# Minibinder variants against Kribbella UreF

Target, the urease accessory protein UreF from Kribbella: MSTAELVALMLTDGRLPTGGHTQSAGLEPAVRAGLGADGKQLADVTTYARDRLHTVTRVEAAVAVLARYITHSHQSEGLRLVEGAWAARTSSQVLRGVSRRQGRAYLRLAGRVWPEVLEHLQADSEVPRPIVIGVIGAVTGLSAEQVARIIAYDDVQSVVSASLKLLPVDPAEAATWLAGLHDDIEELVADVSPLTDIEKIPANGAPLIDQFAQNHATERMRLFHA

Starting minibinder, 87 residues: MKVYLLVSYQKGNKQYYGVKEITLEELEEILKKVKKHFTKVYYKGGEDGILSLFFSNEEELLELMVEVSYNSKEVKEKAEKIMKKFA

Predicted starting complex, target first:
């Protein structure tokens, strides 16, 4: 049968040509706002990553699970509705752009490695990363759990890796942060892996990440309307 | 002609999101009703193929978005014209 476990390892491998690394998964603006000041990097970085797992990352994982489900059910026209649900929940144009650029990189790779993906997605499209990952999962035999785990792990790894460039941290210590978030990742996976209904994609805000994004959006509207 | 309407709505601690395929005629009717309810409006056309109108008053924030990246140039231009009419 399929070597689905190896596909999952490939999709999380930072050495594949999938568009390089995520910029900082939002860590850089958080550091500029004071995260990590006074040498509290472990608590601040893991709290930030955990907050992402409850908000933006949970949305993207749910989107990937739904994209897998819809593709597996041969209802690929529904992928536009999944993308709309993702976009409505990802109101920052900057964040949408990051996900679409990552998706383009994944799609270029997938079109060469797993050409069946191109039966569901146009080769030159800029579909967001979670949808591309979900379609790959459907055509290569990944489970909903594996797809959700890929999204969540990659996000946490991006935050942790970015902390090495932004904060005075020891790489070995950063690896313990990643390992320390495994339970949070598995909680996310358990929460989103059963989803089959676009209406059920998480929308709940949690903590600081939503507050940063909402504050910025609100501030922009006040400037343009003030 | 049809487009996807995306809705992001906030009032206090409550947030609502939606997506629905609608006709351009339905889009215009929705915008007429929404415009009467809100005191401020701002338009933003996005490079990602999403056209946005932001509506606000003292209590509410509503973003109506139209996804046009998968539509013909004709549909995109008509949707944009409709959206800008209410800016």
């Amino acid at each position: 049968m399929s070597t689905a476990e190896l596909v999952a390892l490939m999709l999380t491998d930072g050495r594949l040509p999938t568009g390089g690394h995520t910029q900082s998964a939002g860590l850089e603006p958080a550091v500029r706002a004071g995260l990590g000041a006074d040498g509290k990097q472990l608590a601040d970085v893991t709290t930030y990553a955990r907050d992402r797992l409850h908000t933006v990352t949970r949305v993207e994982a749910a989107v990937a699970v739904l994209a897998r489900y819809i593709t597996h059910s041969h209802q690929s026209e529904g992928l536009r509705l999944v993308e709309g649900a993702w976009a409505a929940r990802t109101s920052s144009q900057v964040l949408r752009g990051v996900s679409r650029r990552q998706g383009r990189a994944y799609l270029r790779l997938a079109g060469r490695v797993w050409p069946e993906v191109l039966e569901h997605l146009q080769a030159d499209s800029e579909v967001p990363r979670p949808i591309v990952i979900g379609v790959i999962g459907a055509v290569t035999g990944l489970s909903a759990e594996q797809v959700a785990r890929i999204i969540a792990y990659d996000d946490v790894q991006s935050v942790v890796s970015a902390s090495l460039k932004l904060l005075p941290v020891d790489p070995a210590e950063a690896a313990t942060w990643l390992a320390g978030l495994h339970d949070d990742i598995e909680e996310l996976v358990a929460d989103v892996s059963p989803l089959t209904d676009i209406e059920k994609i998480p929308a709940n805000g949690a903590p600081l990440i939503d507050q940063f994004a909402q504050n910025h959006a609100t501030e922009r509207m006040r400037l343009f309307h003030a | 002609m049809k487009v996807y309407l995306l809705v992001s709505y906030q009032k206090g601690n409550k947030q609502y999101y939606g997506v629905k395929e609608i006709t351009l005629e339905e889009l215009e009717e929705i915008l007429k009703k929404v415009k009467k309810h809100f005191t401020k409006v701002y338009y933003k056309g996005g490079e990602d193929g999403i056209l946005s109108l932001f509506f606000s008053n003292e209590e509410e924030l509503l973003e109506l978005m139209v996804e046009v990246s998968y539509n013909s140039k004709e549909v995109k231009e008509k949707a944009e014209k409709i959206m800008k009419k209410f800016a």

The site on UreF was mostly helical. One side ran from Arg80 to Arg100 and combined several arginines and Glu83 with a patch of small residues, Gly84, Ala85 and Ala88. The other comprised the loop from Ala203 to Pro207 and a helix bearing the hydrophobic Leu208, Ile209 and Phe212.

The starting binder faced the target with its strands. Binder Leu6, Tyr17 and Val19 covered the small residues, Tyr4 and Tyr70 lay against target Arg80, and Ile50 rested on target Arg96. Binder Asp48 formed salt bridges with target Arg96 and Arg100, and binder Glu67 also paired with Arg100.

All structures and binding outcomes here were predicted in silico, not measured. Each mutant was made from and compared with the template, the best design up to that point. Edits always refer to binder positions.

Mutant 1. Lys44→Glu/Gly45→Lys produced far tighter predicted binding than the starting design. Both positions lay in strand 3. Lys44 had only grazed target Gln93, whereas Glu44 packed against it, and position 45 made no lasting contact in either form. The binder shifted, adding a hydrogen bond from its Glu47 backbone to target Gln93 and bringing its Phe54 onto target Phe212. An acid may have suited this arginine-rich surface better than a lysine, although neither edit was tested alone. The pair was carried forward as the new template.

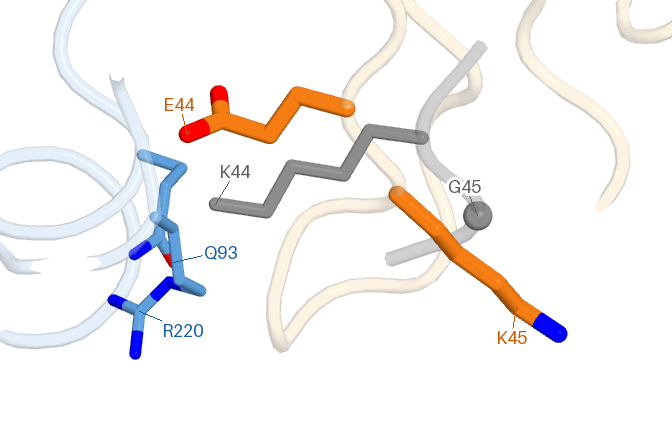
Lys44→Glu/Gly45→Lys, with old side chains in gray, new ones in orange, and target Gln93 and Arg220 in blue. In every panel, a dashed line is a polar contact in that particular model; the text counts only contacts that most of the models share.

Mutant 2. Modeling suggested that Gly46→Leu/Met65→Ile greatly loosened binding relative to the template. Gly46, in strand 3, had been in marginal contact with target Gln93 and Arg96, while Met65, in strand 5, had rested on target Ala88. The mutant could not be placed reliably on the target. Branched isoleucine may have fitted against Ala88 less well than flexible methionine, or leucine may have been a poor match for its polar neighbors. Neither edit was kept.

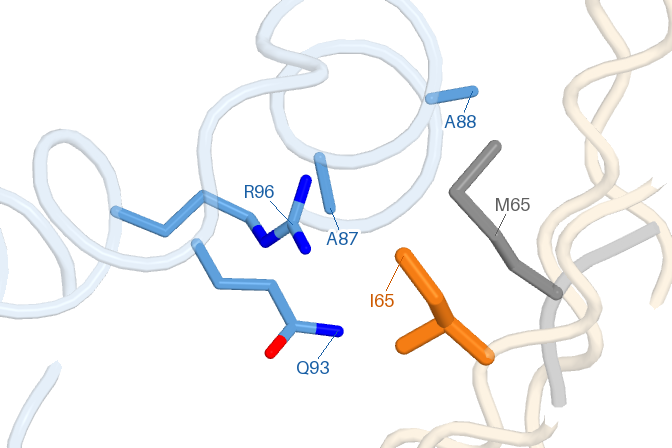
Met65→Ile, shown with target Ala87, Ala88, Gln93 and Arg96.

Mutant 3. With Glu63→Asn/Glu67→Asp, the predicted interaction was reinforced over that of the template. Both edits shortened side chains in strand 5. Asn63 preserved the hydrogen bond that Glu63 had made to target Ser91, but without the charge. Asp67, like Glu67, sat near the similarly charged target Glu83, yet it also formed a salt bridge with target Arg80. As the pose moved, binder Leu6 reached target Ala88 and binder Phe54 left target Phe212. The new salt bridge, the neutral residue at 63 or the altered packing could each have helped. Both edits joined the template.

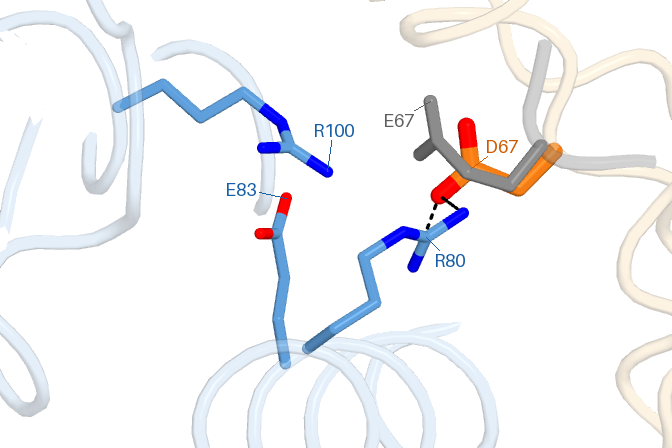
Glu67→Asp, shown with target Arg80, Glu83 and Arg100.

Mutant 4. The Tyr17→Arg variant fell far short of the template in predicted binding. From strand 2, Tyr17 had packed against target Ala88, Arg89 and Ala203 and hydrogen-bonded to the Ala203 backbone. Arginine retained all of this except the Ala88 contact. Elsewhere, binder Glu44 gained a hydrogen bond to target Gln214, and binder Tyr70 stopped packing against target Glu83. The likely cost was trading a flat aromatic ring for a positive charge beside target Arg89, which keeping the backbone hydrogen bond did not offset. Tyr17 stayed.

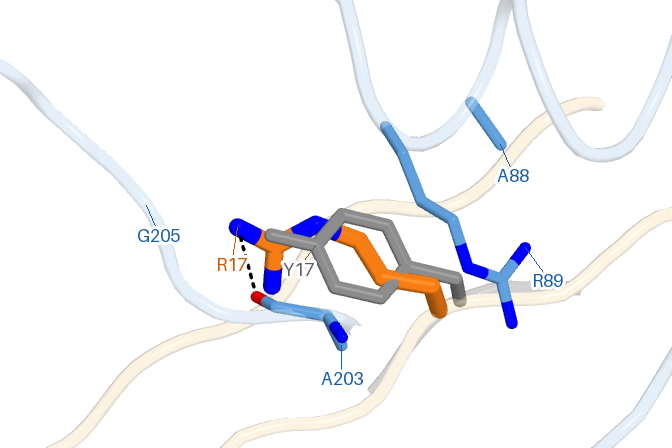
Tyr17→Arg, shown with target Ala88, Arg89, Ala203 and Gly205.

Mutant 5. Glu44→Arg/Met65→Gly gave much looser computed binding than the template. Glu44 had lain against target Gln93 and Met65 against target Ala88, and no dependable arrangement emerged for the mutant. Glycine removed the side chain that covered Ala88 and, as a poor strand former, may also have weakened the sheet. Arginine put a positive charge back at position 44, where the starting design had carried lysine. Either change could have been responsible, and both were dropped.

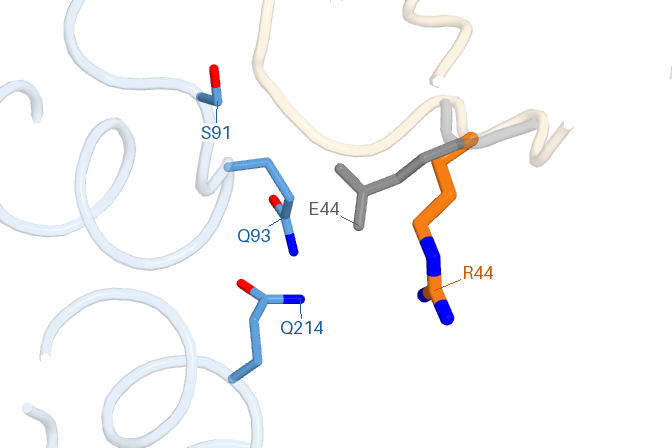
Glu44→Arg, with the mutant laid onto the template's pose, beside target Ser91, Gln93 and Gln214.

Mutant 6. The modeled complex suggested that Gly46→Asn tightened binding relative to the template. Glycine had scarcely reached target Gln93, but asparagine packed against it, setting one polar amide beside another. The binder also resettled so that its Gln10, in strand 1, lay on target Leu208 and hydrogen-bonded to the backbone of Leu208 and Ile209. The gain belonged to this single edit, though it may have arisen partly through those contacts on the other side of the site. Asn46 was carried into the template.

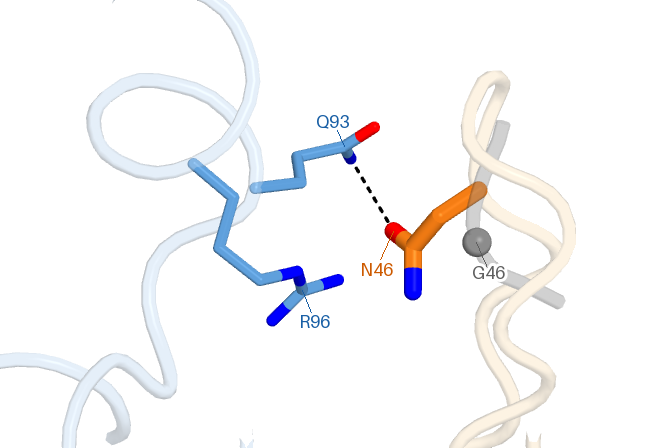
Gly46→Asn, shown with target Gln93 and Arg96.

Mutant 7. Leu6→Lys/Gln15→Asn severely undermined the predicted interaction. In the template, Leu6 of strand 1 covered target Gly84 and Ala88, and Gln15 of strand 2 hydrogen-bonded to the backbone of target Ala203 and Gly205. The mutant's position on the target was too uncertain to assign contacts. Lysine would have brought a charge onto a nonpolar patch, and asparagine, one methylene shorter than glutamine, may have failed to reach the loop. The two effects could not be separated, and the template was unchanged.

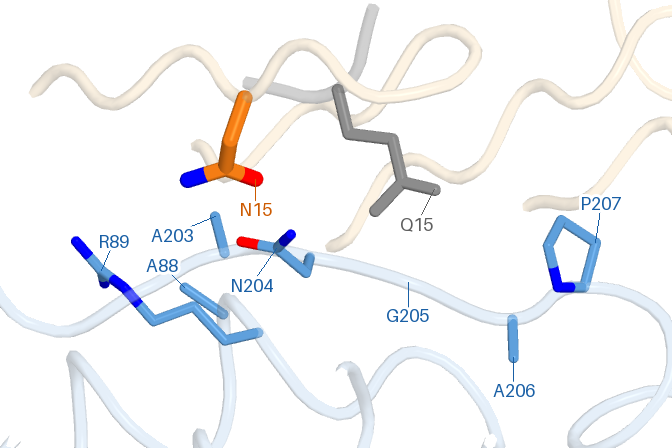
Gln15→Asn, shown with target Ala88, Arg89 and the loop from Ala203 to Pro207.

Mutant 8. The Phe54→Tyr variant underperformed the template in modeled binding. In the current template, Phe54 of strand 4 sat against target Gln211 and Phe212. Tyrosine lost both contacts and merely brushed target Ser91. Binder Gln10 and Leu61 also stopped packing against target Leu208, and binder Gln15 lost its hydrogen bond to target Ala203. The only chemical difference was a hydroxyl, so this spot probably had little tolerance for extra length or polarity at the ring's tip. Phe54 was retained.

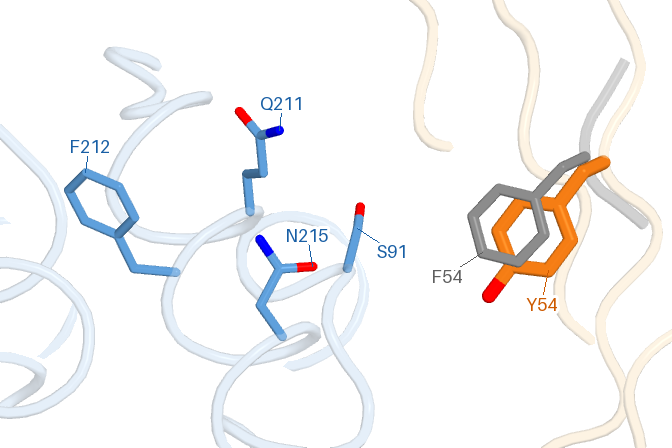
Phe54→Tyr, shown with target Ser91, Gln211, Phe212 and Asn215.

Mutant 9. Tyr70→Phe produced far looser predicted binding than the template. Tyr70, in a loop, had packed against target Arg80 and Glu83 and made a hydrogen bond to Glu83. Without its hydroxyl, no convincing complex was obtained. A wholly nonpolar ring may have sat badly against these charged residues, but the template's contacts alone did not explain so large a drop. The edit was not kept.

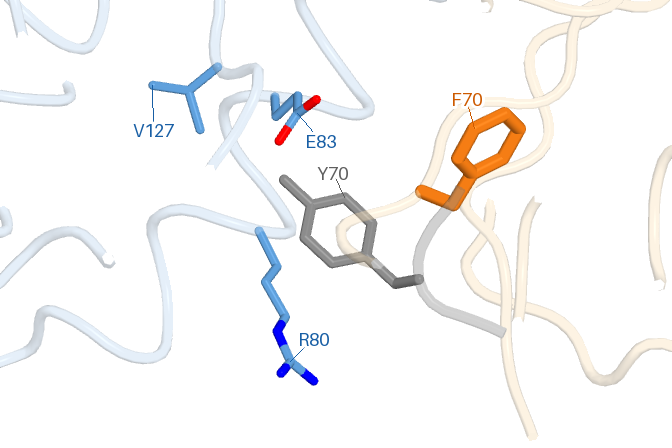
Tyr70→Phe, shown with target Arg80, Glu83 and Val127.

Mutant 10. The modeled complex indicated that Leu61→Lys/Tyr70→Lys greatly loosened binding versus the template. Leu61, in strand 5, had nestled against target Leu208, Ile209 and Phe212, while Tyr70 had engaged target Arg80 and Glu83. Neither lysine held a consistent contact. The pose shifted, and binder Gln10 lost its hold on target Leu208 and Ile209, although binder Glu60 found a salt bridge with target Arg220. Lysine was plausibly ill suited both to the hydrophobic cluster and to the vicinity of Arg80. Both edits were discarded.

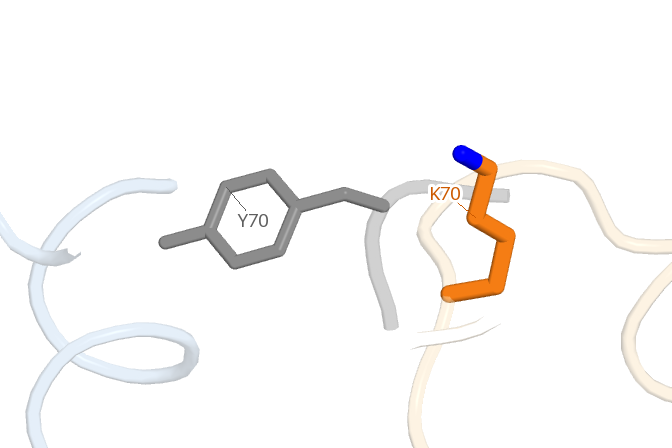
Tyr70→Lys, with the template binder laid onto the new pose and no target residue near enough to be drawn.

Mutant 11. Owing to Phe54→His, the computed interaction was strongly undermined. Histidine gave up the template's packing against target Gln211 and Phe212 and found no stable partner. The binder moved, separating its Leu6 from target Ala88 and its Gln10 from target Leu208. As with tyrosine, a more polar ring at this position disturbed contacts well beyond its own. Together the two mutants suggested that position 54 needed hydrophobicity and fit, which an aromatic ring did not guarantee. Phe54 again stayed.

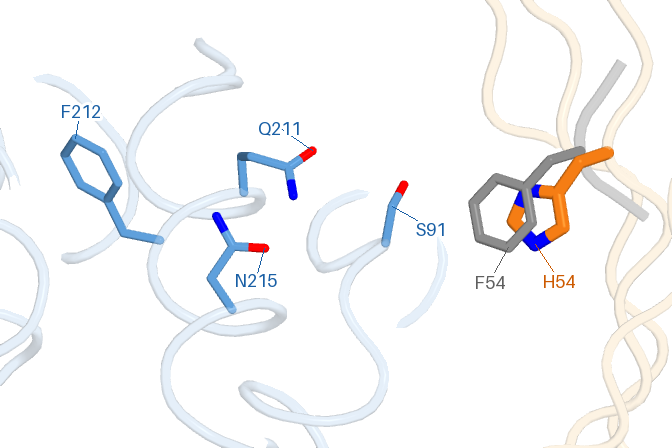
Phe54→His, shown with target Ser91, Gln211, Phe212 and Asn215.

Mutant 12. The Asp48→Arg/Phe54→Trp variant's predicted binding lagged far behind the template's. Asp48, in a loop, had formed salt bridges with target Arg96 and Arg100, so an arginine there would be expected to turn attraction into repulsion. Tryptophan may also have been too bulky for the place Phe54 occupied against target Gln211 and Phe212. With two edits and no trustworthy pose, both explanations remained inferences. The template stood.

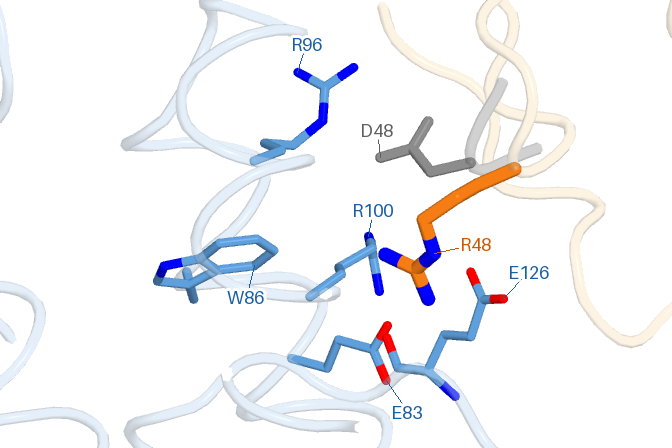
Asp48→Arg, with the mutant laid onto the template's pose, beside target Glu83, Trp86, Arg96, Arg100 and Glu126.

Mutant 13. Gln15→Asn/Leu61→Lys led to much weaker predicted binding than the template. The edits affected the hydrogen bonds from Gln15 to the backbone of target Ala203 and Gly205, and the packing of Leu61 against target Leu208, Ile209 and Phe212. No clear binding mode emerged. A shortened amide and a charge facing nonpolar side chains were both plausible liabilities. Each edit had appeared in another poorly ranked pair, but neither was tested alone, and neither was adopted.

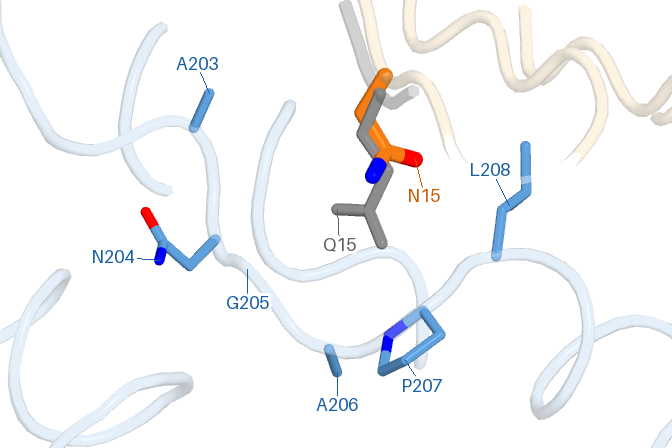
Gln15→Asn, with the mutant laid onto the template's pose, beside target residues Ala203 to Leu208.

Mutant 14. Modeling suggested that Gln10→Tyr/Tyr17→Asn sharply loosened binding compared with the template. Gln10 had hydrogen-bonded to the backbone of target Leu208 and Ile209, and Tyr17 had spread across target Ala88, Arg89 and Ala203. The mutant's placement was unresolved. Tyrosine probably could not reproduce the amide's bonds at position 10, while asparagine offered much less packing surface at 17. This agreed with the Tyr17→Arg result, although the share of each edit was unknown. Both were left out.

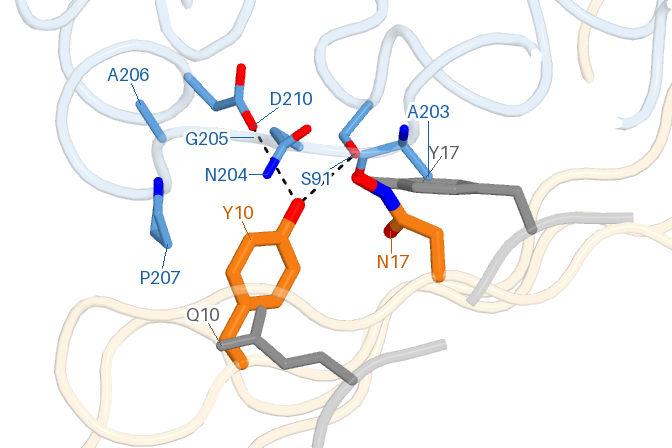
Gln10→Tyr/Tyr17→Asn, shown with target Ser91, Asp210 and the loop from Ala203 to Pro207.

Mutant 15. The Tyr4→Leu/Tyr70→Leu variant roughly paralleled the template in predicted binding. In strand 1, Leu4 kept the contact with target Arg80 but lost that with Leu81. Leu70 also stayed against target Arg80, while giving up the packing and hydrogen bond with Glu83. That bond was therefore dispensable, at least in this pair, and its loss was unlikely to be the whole explanation for Tyr70→Phe. The contacts did not reveal why leucine was tolerated where phenylalanine was not. The template was retained.

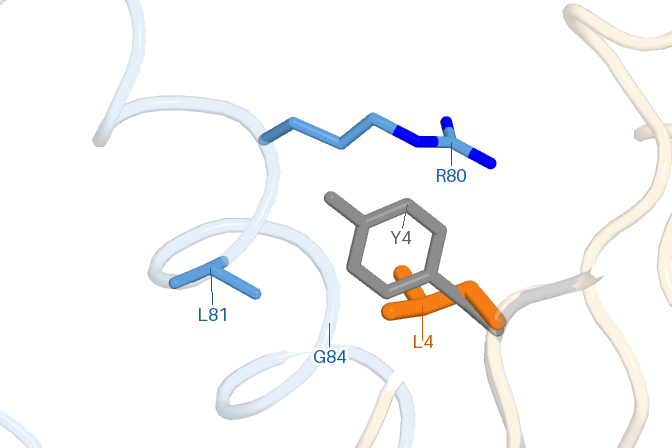
Tyr4→Leu, shown with target Arg80, Leu81 and Gly84.

The best design overall was mutant 6, which carried Lys44→Glu/Gly45→Lys/Gly46→Asn/Glu63→Asn/Glu67→Asp. Its predicted binding was far better than that of the start, and its interface was modeled with confidence.

Final sequence: MKVYLLVSYQKGNKQYYGVKEITLEELEEILKKVKKHFTKVYYEKNEDGILSLFFSNEEELLNLMVDVSYNSKEVKEKAEKIMKKFA

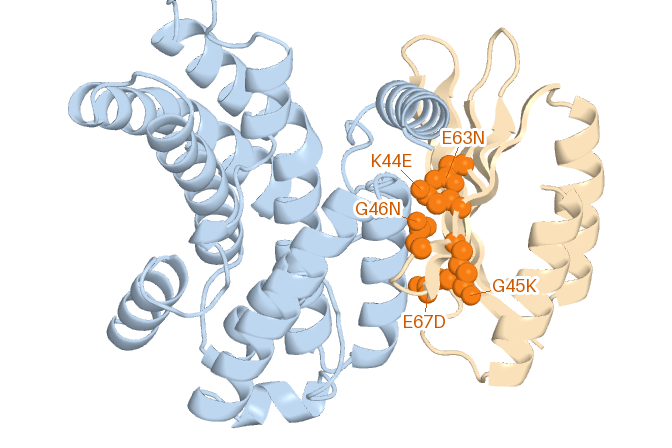
The whole final complex, with the target in pale blue, the binder in pale orange and the side chains that differ from the start as orange spheres.

The predictions favored a binder with nonpolar packing on both sides of the site. Binder Leu6, Tyr17, Val19 and Met65 covered the target's Gly84, Ala85 and Ala88 patch, while binder Phe54 and Leu61 met the target helix bearing Leu208, Ile209 and Phe212. Single edits supported tyrosine over arginine at 17 and phenylalanine over more polar rings at 54. The evidence for positions 6, 61 and 65 came only from pairs, and Val19 was never varied.

Around that packing, the favored side chains were polar or acidic. Binder Gln10 and Gln15 bonded to the target backbone, Glu44 and Asn46 met target Gln93, Asn63 bonded to target Ser91, and Asp48 paired with target Arg96 and Arg100. The role of binder Asp67 was less clear, since in the final complex it remained near target Glu83 without the Arg80 salt bridge. Binder positions 4 and 70 accepted either two tyrosines or two leucines against target Arg80, whereas phenylalanine at 70 was disfavored. Mostly on the evidence of paired edits, the predictions also argued against positive charges facing the target's arginines or nonpolar patches, and against shortening the binder's side chains at 15, 17 and 65.